# Substitutions in a nanobody against a DinB-like domain-containing protein

Target, a DinB-like domain-containing protein: MIQSNISLETLLQSLQATRHALLSEVETLNDTDVNIRPRRDKWSIIQIMHHLHLVEQSITSALVYALQKREGKFVPFKDLQLTLDRTYKREAPQQMQPTETLMKKQHGIQLLEHSRQELLHTLHSIIDEKELCQNSLKHSIFQELSLYQWIQFLDLHEQRHLTQLKEAKHAILQR

Starting nanobody, numbered sequentially along the chain: EVQLVESGGGVVQPGGSLRLSCVASRIIFGDSVMAWYRQTPGNQRDWLATIFSNGVTYYADSVKGRFTVSRDNAKNTVYLQMNSLRPEDTALYYCRDFKNGYWGQGTLVTVSS

Structure prediction before any mutation:
């Protein structure tokens, strides 16, 4: 039985809520604050934002490919709780590593807005929501996820990094 | 059975304005994500604008700055204010209710001199 409480509307609302919380955290920070690494081995706030932008672009491209090819299949829903578990760490692939170049806060916000715009355009092109559960893509951690859960994963991944961003902000402002 | 009804379409000159309405007839959509689309013959429906239940909005690049989506939950209505209209805005305009999975029947907008 397909879960009746999960819909594209629910995912759209969750994505918006997560992004709103993230942008609210950076609202009062200046360009200097967002570029400070809290430690040598930790990303700055702007690096976290750039990473989120890159991941969103990557997942959007994967969704576009899957919607064009329709080569995937139904796969059972998986427990994505590991995405939020920050004790389980993997280094981001090379193409998802953030820039080491300093960036103005507003430029980081513009990157996030642009990748969100592309994601929303792609999601709004989905007229028949059954396709989200009847199509799939391989995933490096969960082996294979439905397109629906790929969008869930994107949101959970951003929630994980929102927690990281809050920690970085707290460390920076404690000085 | 029709759950959403669009209205406000018509013929307008380039540079003109129109305000579209989408009214729910038998449902309450106050907590739903709502969106506007348009369609020209032979093409897929194109997304234009989305409004969340809390009033947050997003726009497709092609209409950003010219179109404004809004909602009046007390009237179960979503609006699309269209300014600076161009001939390429000629299309059948639809609203979409994501929570309940409904589409309206569409309202025709024609922009011609």
């Amino acid at each position: 039985m397909i879960q009746s409480n999960i819909s594209l509307e629910t995912l759209l609302q969750s994505l918006q809520a997560t992004r709103h919380a993230l942008l609210s955290e950076v609202e009062t920070l200046n360009d200097t604050d967002v570029n400070i690494r809290p430690r040598r081995d930790k990303w700055s706030i702007i690096q976290i934002m750039h990473h989120l932008h890159l991941v969103e672009q990557s997942i959007t491209s994967a969704l576009v490919y899957a919607l064009q090819k329709r080569e995937g299949k139904f796969v059972p829903f998986k427990d994505l709780q590991l995405t939020l578990d920050r004790t389980y760490k993997r280094e981001a692939p090379q193409q998802m590593q953030p820039t080491e170049t300093l960036m103005k806060k507003q430029h980081g916000i513009q990157l996030l807005e642009h990748s969100r715009q592309e994601l929303l355009h792609t999601l709004h092109s989905i007229i028949d929501e059954k396709e989200l559960c009847q199509n799939s893509l391989k995933h490096s951690i969960f082996q294979e996820l439905s397109l629906y859960q790929w969008i869930q994963f994107l949101d959970l991944h951003e929630q994980r990094h929102l927690t990281q961003l809050k920690e970085a902000k707290h460390a920076i402002l404690q000085r | 059975e029709v759950q959403l009804v669009e209205s406000g379409g018509g013929v307008v000159q380039p540079g003109g304005s129109l305000r579209l309405s989408c009214v729910a007839s038998r449902i309450i959509f106050g907590d739903s994500v709502m969106a506007w689309y348009r369609q020209t013959p032979g093409n897929q429906r194109d997304w234009l604008a989305t409004i969340f239940s809390n009033g947050v909005t997003y726009y497709a690049d092609s209409v950003k700055g010219r179109f404004t989506v809004s909602r009046d939950n007390a009237k179960n209505t979503v609006y699309l204010q269209m300014n600076s209209l161009r001939p390429e805005d000629t299309a059948l305009y639809y609203c979409r209710d994501f929570k309940n999975g409904y589409w309206g029947q569409g309202t025709l907008v024609t922009v011609s001199s």

Every structure and outcome here was computed, with no binding measurement behind it.

## 1. Position 96

The first substitution was R to N at position 96, in the binder's CDR3. The arginine formed a salt bridge with target E129 and a hydrogen bond to the backbone of target I126. Think of this as a large downgrade to predicted binding. The variant had no reliable placement, probably because short, neutral asparagine could replace neither the reach nor the charge.

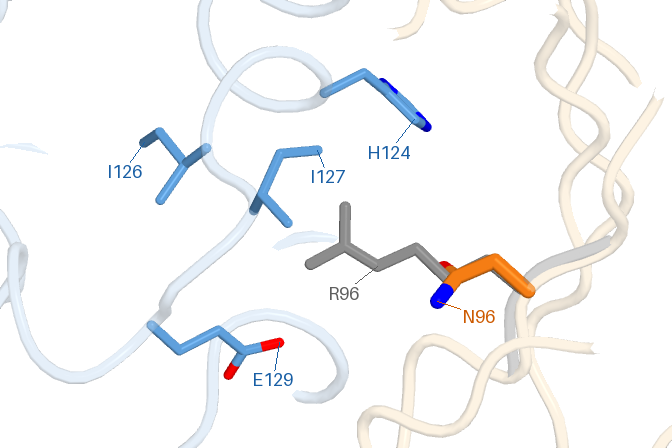
R to N at position 96, laid onto the earlier pose near target I126 and E129, with the old side chain gray, the new one orange and target residues blue. Dashes in these pictures mark polar contacts in a single prediction; some don't hold up in repeat predictions, and the text doesn't count them.

## 2. Position 52

Next came F to L at position 52, in CDR2, where the ring lay against target L12, Q13 and Q16. I'd call this neutral for predicted binding, and the starting design stayed. Leucine kept L12 and Q13 but lost Q16. Binder S53 and Y58 gained hydrogen bonds while binder D31 lost one, so the changes may have cancelled.

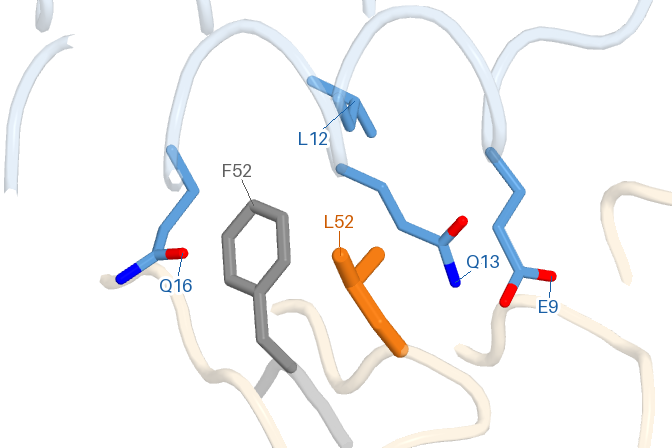
F to L at position 52, with target E9, L12, Q13 and Q16.

## 3. Position 58

This step tried Y to H at position 58, a CDR2 residue resting on target L120. The prediction was that recognition of the target would deteriorate, so the substitution was dropped. Histidine still touched L120, but its smaller, more polar ring probably covered the leucine less well.

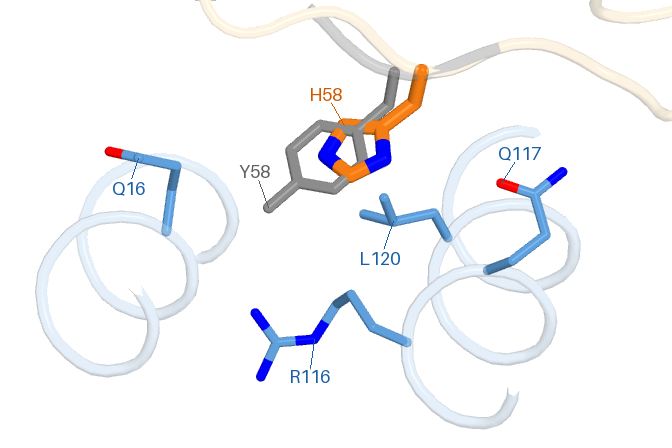
Y to H at position 58, with target Q16, Q117 and L120.

## 4. Positions 52 and 58

F to L at position 52 was paired with Y to W at position 58. The old rings touched target L12, Q13 and Q16, and target L120, respectively. For this pair, the model expected binding to hold, and neither was kept. Tryptophan spanned target L12, Q16 and L120, while leucine met E9, L12 and Q13. Binder D31 and V33 lost their contacts with Q13, perhaps offsetting the wider coverage.

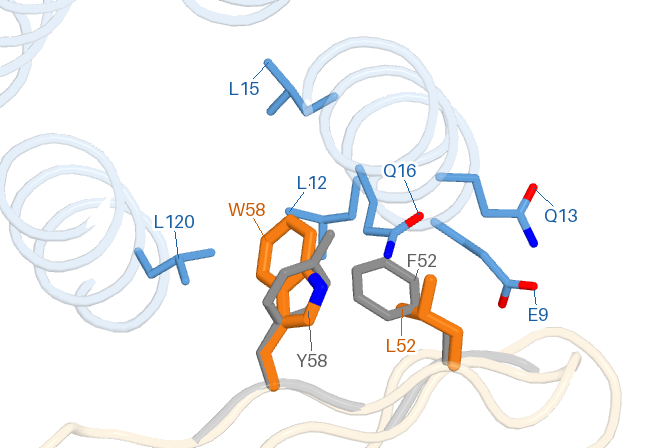
F to L at position 52 and Y to W at position 58 near target L12, Q16 and L120, with the old binder laid onto the new pose.

## 5. Position 31

The substitution was D to T at position 31, in CDR1, whose backbone hydrogen-bonded to target Q13. Think of it as a steep predicted downgrade. No convincing complex emerged. The contacts did not explain this, since that bond had vanished harmlessly in steps 2 and 4. Aspartate may have helped shape the loop.

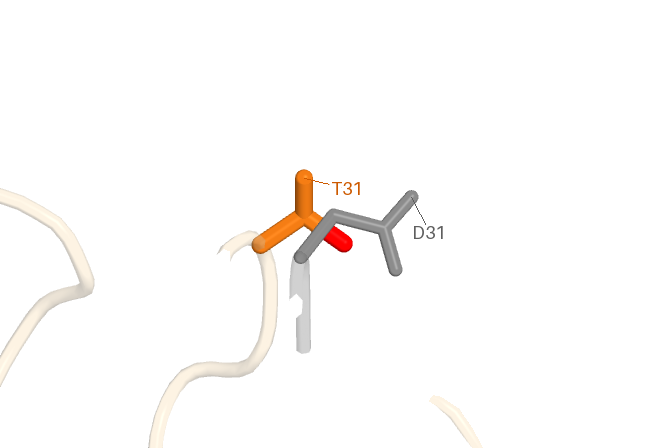
D to T at position 31, with no target residue close enough to draw.

## 6. Position 35

A to Y at position 35 replaced a CDR1 residue that only grazed target H124. I'd call it a heavy loser for modelled binding. The variant found no dependable pose, suggesting that a space suited to a methyl group could not take an aromatic ring.

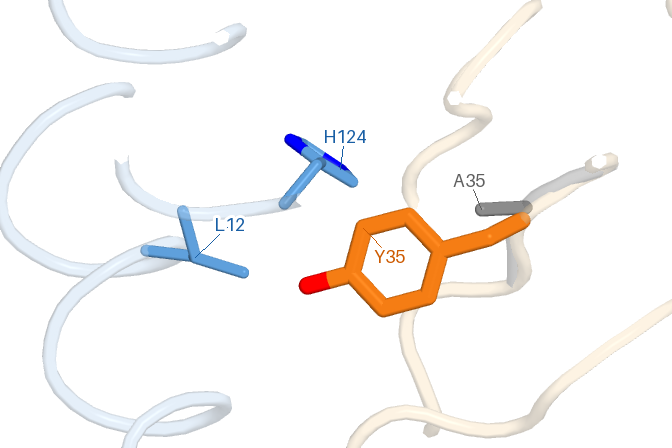
A to Y at position 35, laid onto the earlier pose near target L12 and H124.

## 7. Positions 32 and 53

S to N at position 32, in CDR1, came with S to Y at position 53, in CDR2. The serines brushed target E9 and Q13, respectively. With both made, recognition was predicted to deteriorate sharply. The binder's placement became uncertain. Either larger side chain might have crowded the target helix.

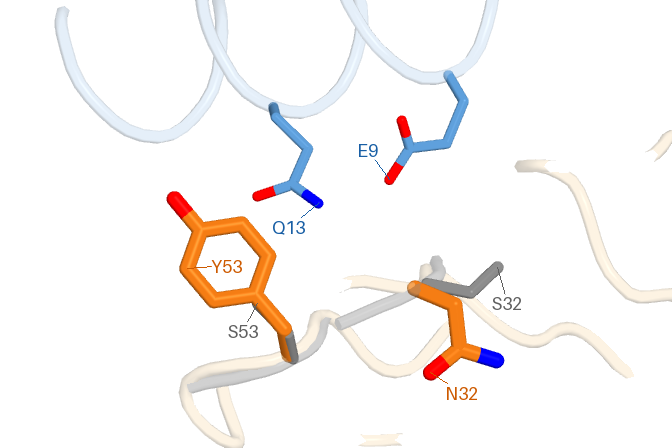
S to N at position 32 and S to Y at position 53, laid onto the earlier pose near target E9 and Q13.

## 8. Positions 31 and 98

This step combined D to S at position 31 with F to W at position 98, in CDR3. The aspartate's backbone bonded to target Q13, and the phenylalanine nestled among target L8, E9, L12 and H124. The model expected binding to fall a long way, and it offered no trustworthy pose. Tryptophan may have been too bulky, but step 5 made position 31 a suspect too.

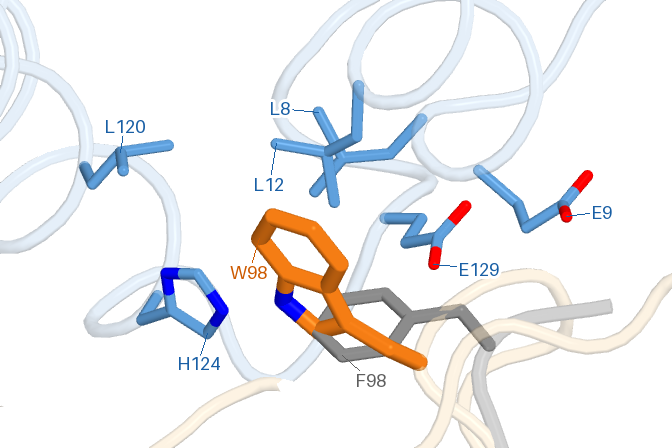
F to W at position 98, laid onto the earlier pose near target L8, E9, L12 and H124.

## 9. Positions 50 and 58

T to L at position 50 accompanied Y to S at position 58, both in CDR2. Threonine touched and hydrogen-bonded to target H124, while tyrosine covered target L120. Think of the pair as a major downgrade to computed binding. No pose was well supported. Leucine's side chain could not hydrogen-bond and serine offered little nonpolar surface, so either could have been responsible.

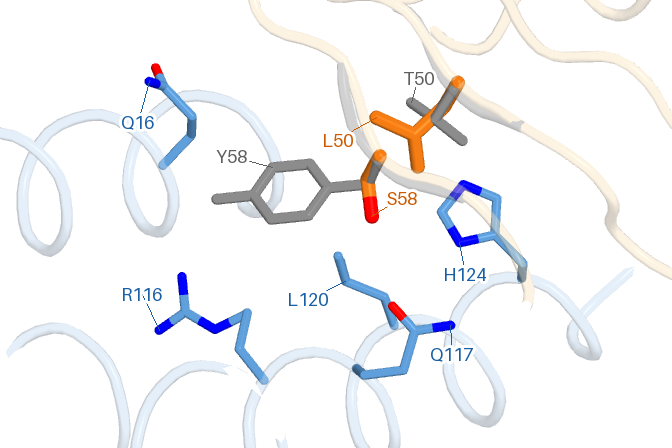
T to L at position 50 and Y to S at position 58, laid onto the earlier pose near target L120 and H124.

## 10. Position 52

F to I at position 52 removed the ring lying against target L12, Q13 and Q16. I'd call this a loser, by a wide margin, for predicted binding. The variant could not be placed with confidence. Since leucine had been tolerated, shape was the likely problem: isoleucine branches closer to the backbone.

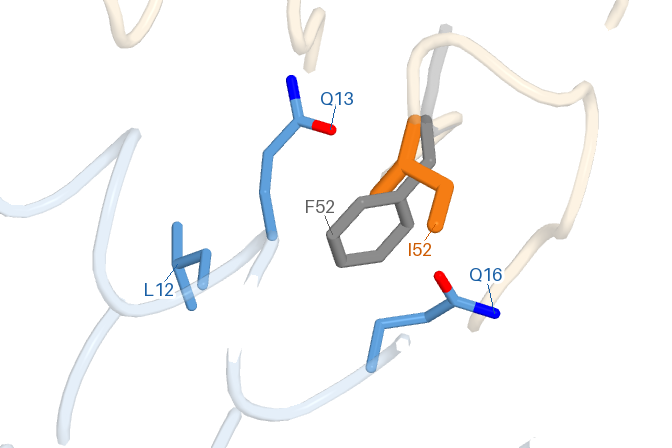
F to I at position 52, laid onto the earlier pose near target L12, Q13 and Q16.

## 11. Positions 53 and 59

S to E at position 53 came with Y to G at position 59, both in CDR2. Serine skimmed target Q13, and the tyrosine's backbone bonded to target Q117. Recognition was predicted to deteriorate, so the starting design remained the best design so far. Glutamate leaned on Q13, but glycine scarcely reached Q117, and binder R96 lost its bond to target I126. Glycine's flexibility may have loosened the backbone, though its effect was not isolated.

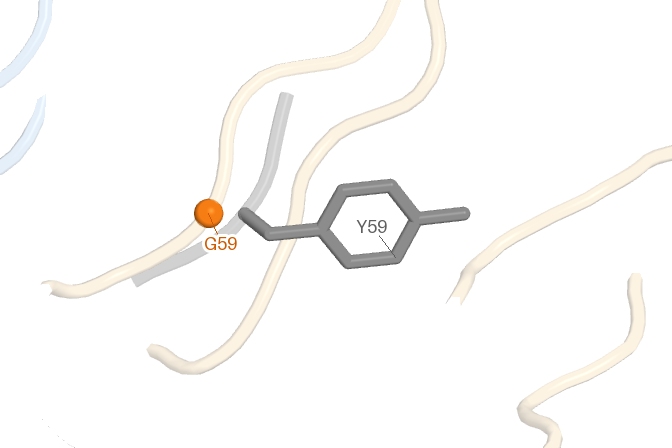
Y to G at position 59, with no target residue close enough to draw.

## 12. Positions 58 and 59

Y to W at position 58 was joined by Y to R at position 59. The first tyrosine touched target L120, and the second bonded through its backbone to target Q117. The model expected binding to rise, and both were carried forward.

Tryptophan bridged target L12, Q16 and L120, and arginine kept the backbone bond. Binder D61 gained a backbone bond to Q117 and no longer sat near the like charge of target E118. Broader burial and less repulsion plausibly helped, but similar changes had brought no net gain in step 4, and neither substitution was tested alone.

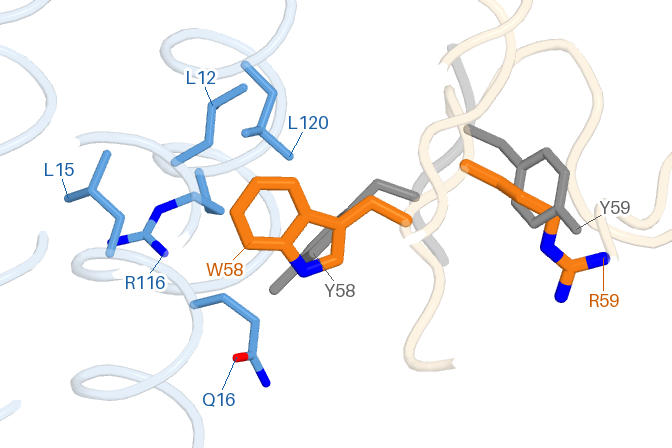
Y to W at position 58 and Y to R at position 59, with target L12, Q16 and L120.

## 13. Position 29

F to L at position 29 altered a CDR1 residue with no consistent target contact. Think of it as an upgrade to predicted binding, and it joined the best design so far. Leucine made no lasting contact either, so the interface did not explain the gain.

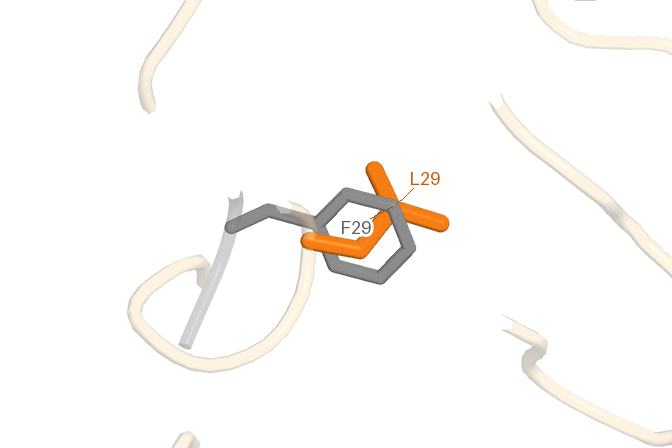
F to L at position 29, with no target residue close enough to draw.

## 14. Position 98

F to Y at position 98 added a hydroxyl to the ring sitting among target L8, E9, L12 and H124. I'd call it a severe loser for modelled binding, and it was discarded. The binder took a different pose, with tyrosine touching target T32 and I36 and hydrogen-bonding to target D33. The original, partly nonpolar site probably accommodated the hydroxyl poorly.

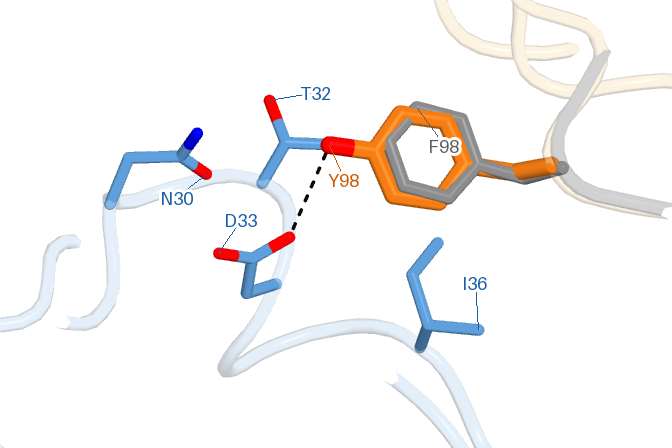
F to Y at position 98 near target T32, D33 and I36, with the old binder laid onto the new pose.

## 15. Position 52

F to L at position 52 returned, now alongside binder L29, W58 and R59. Phenylalanine still touched target L12, Q13 and Q16. Recognition was predicted to improve, and the substitution was kept.

Leucine touched only Q16, but binder S53 and N54 gained hydrogen bonds to target Q13 and Q16, and binder W58 reached target H124. The smaller side chain may have let its neighbours settle closer. The same substitution had been neutral in step 2, so its value apparently depended on the surrounding sequence.

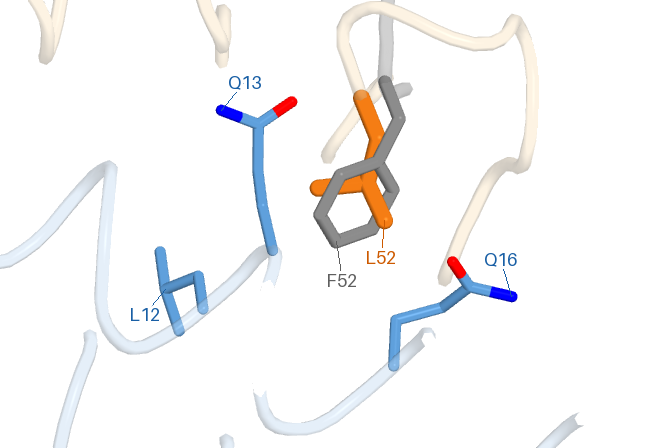
F to L at position 52, with target L12, Q13 and Q16.

## 16. Positions 32 and 98

S to T at position 32 came with F to R at position 98. Serine lightly touched target E9, while phenylalanine contacted target L8, E9, L12 and H124. The model expected binding to fall steeply, and neither was kept.

Threonine had no stable contact. Arginine retained target H124, bonded to the I126 backbone and formed a salt bridge with E129, but abandoned L8, E9 and L12. The new polar contacts probably could not repay the lost nonpolar burial, although threonine may have contributed.

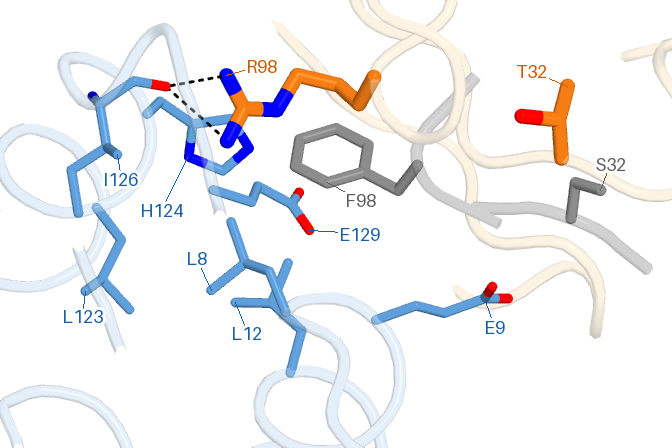
S to T at position 32 and F to R at position 98, with target L8, L12, H124 and E129.

## What this target wants from a binder

The best design overall came from step 15 and carried L29, L52, W58 and R59. Its modelled interface was confident, and its predicted binding was far better than at the start.

Final design: EVQLVESGGGVVQPGGSLRLSCVASRIILGDSVMAWYRQTPGNQRDWLATILSNGVTWRADSVKGRFTVSRDNAKNTVYLQMNSLRPEDTALYYCRDFKNGYWGQGTLVTVSS

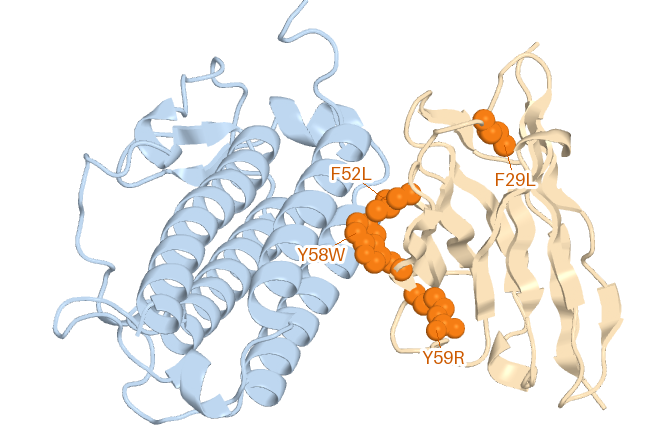
The final complex, with the target pale blue, the binder pale orange and side chains that differ from the start as orange spheres.

The predictions favored nonpolar cover for the target's helical face: binder F98 against target L8, L12 and H124, and a large aromatic at binder position 58 over target L120. Tryptophan there, adopted together with R59, also reached target L12, Q16 and H124. Framework W47 and W103, never varied, covered target L120 and I127, respectively.

Around that core, the predictions favored a long, positive side chain at binder position 96 for target E129. Binder Y37 and T50 hydrogen-bonded to target H124, binder S53 and N54 to target Q13 and Q16, and the backbones of binder V33 and R59 to target E9 and Q117. Leucine was preferred at binder position 29 and, once the other substitutions were present, at 52.

The predictions argued against asparagine at binder position 96, tyrosine at 35 or 98, isoleucine at 52, histidine at 58 and threonine at 31. Substitutions that lost only in pairs, including tryptophan or arginine at 98, remained suspect without being individually to blame.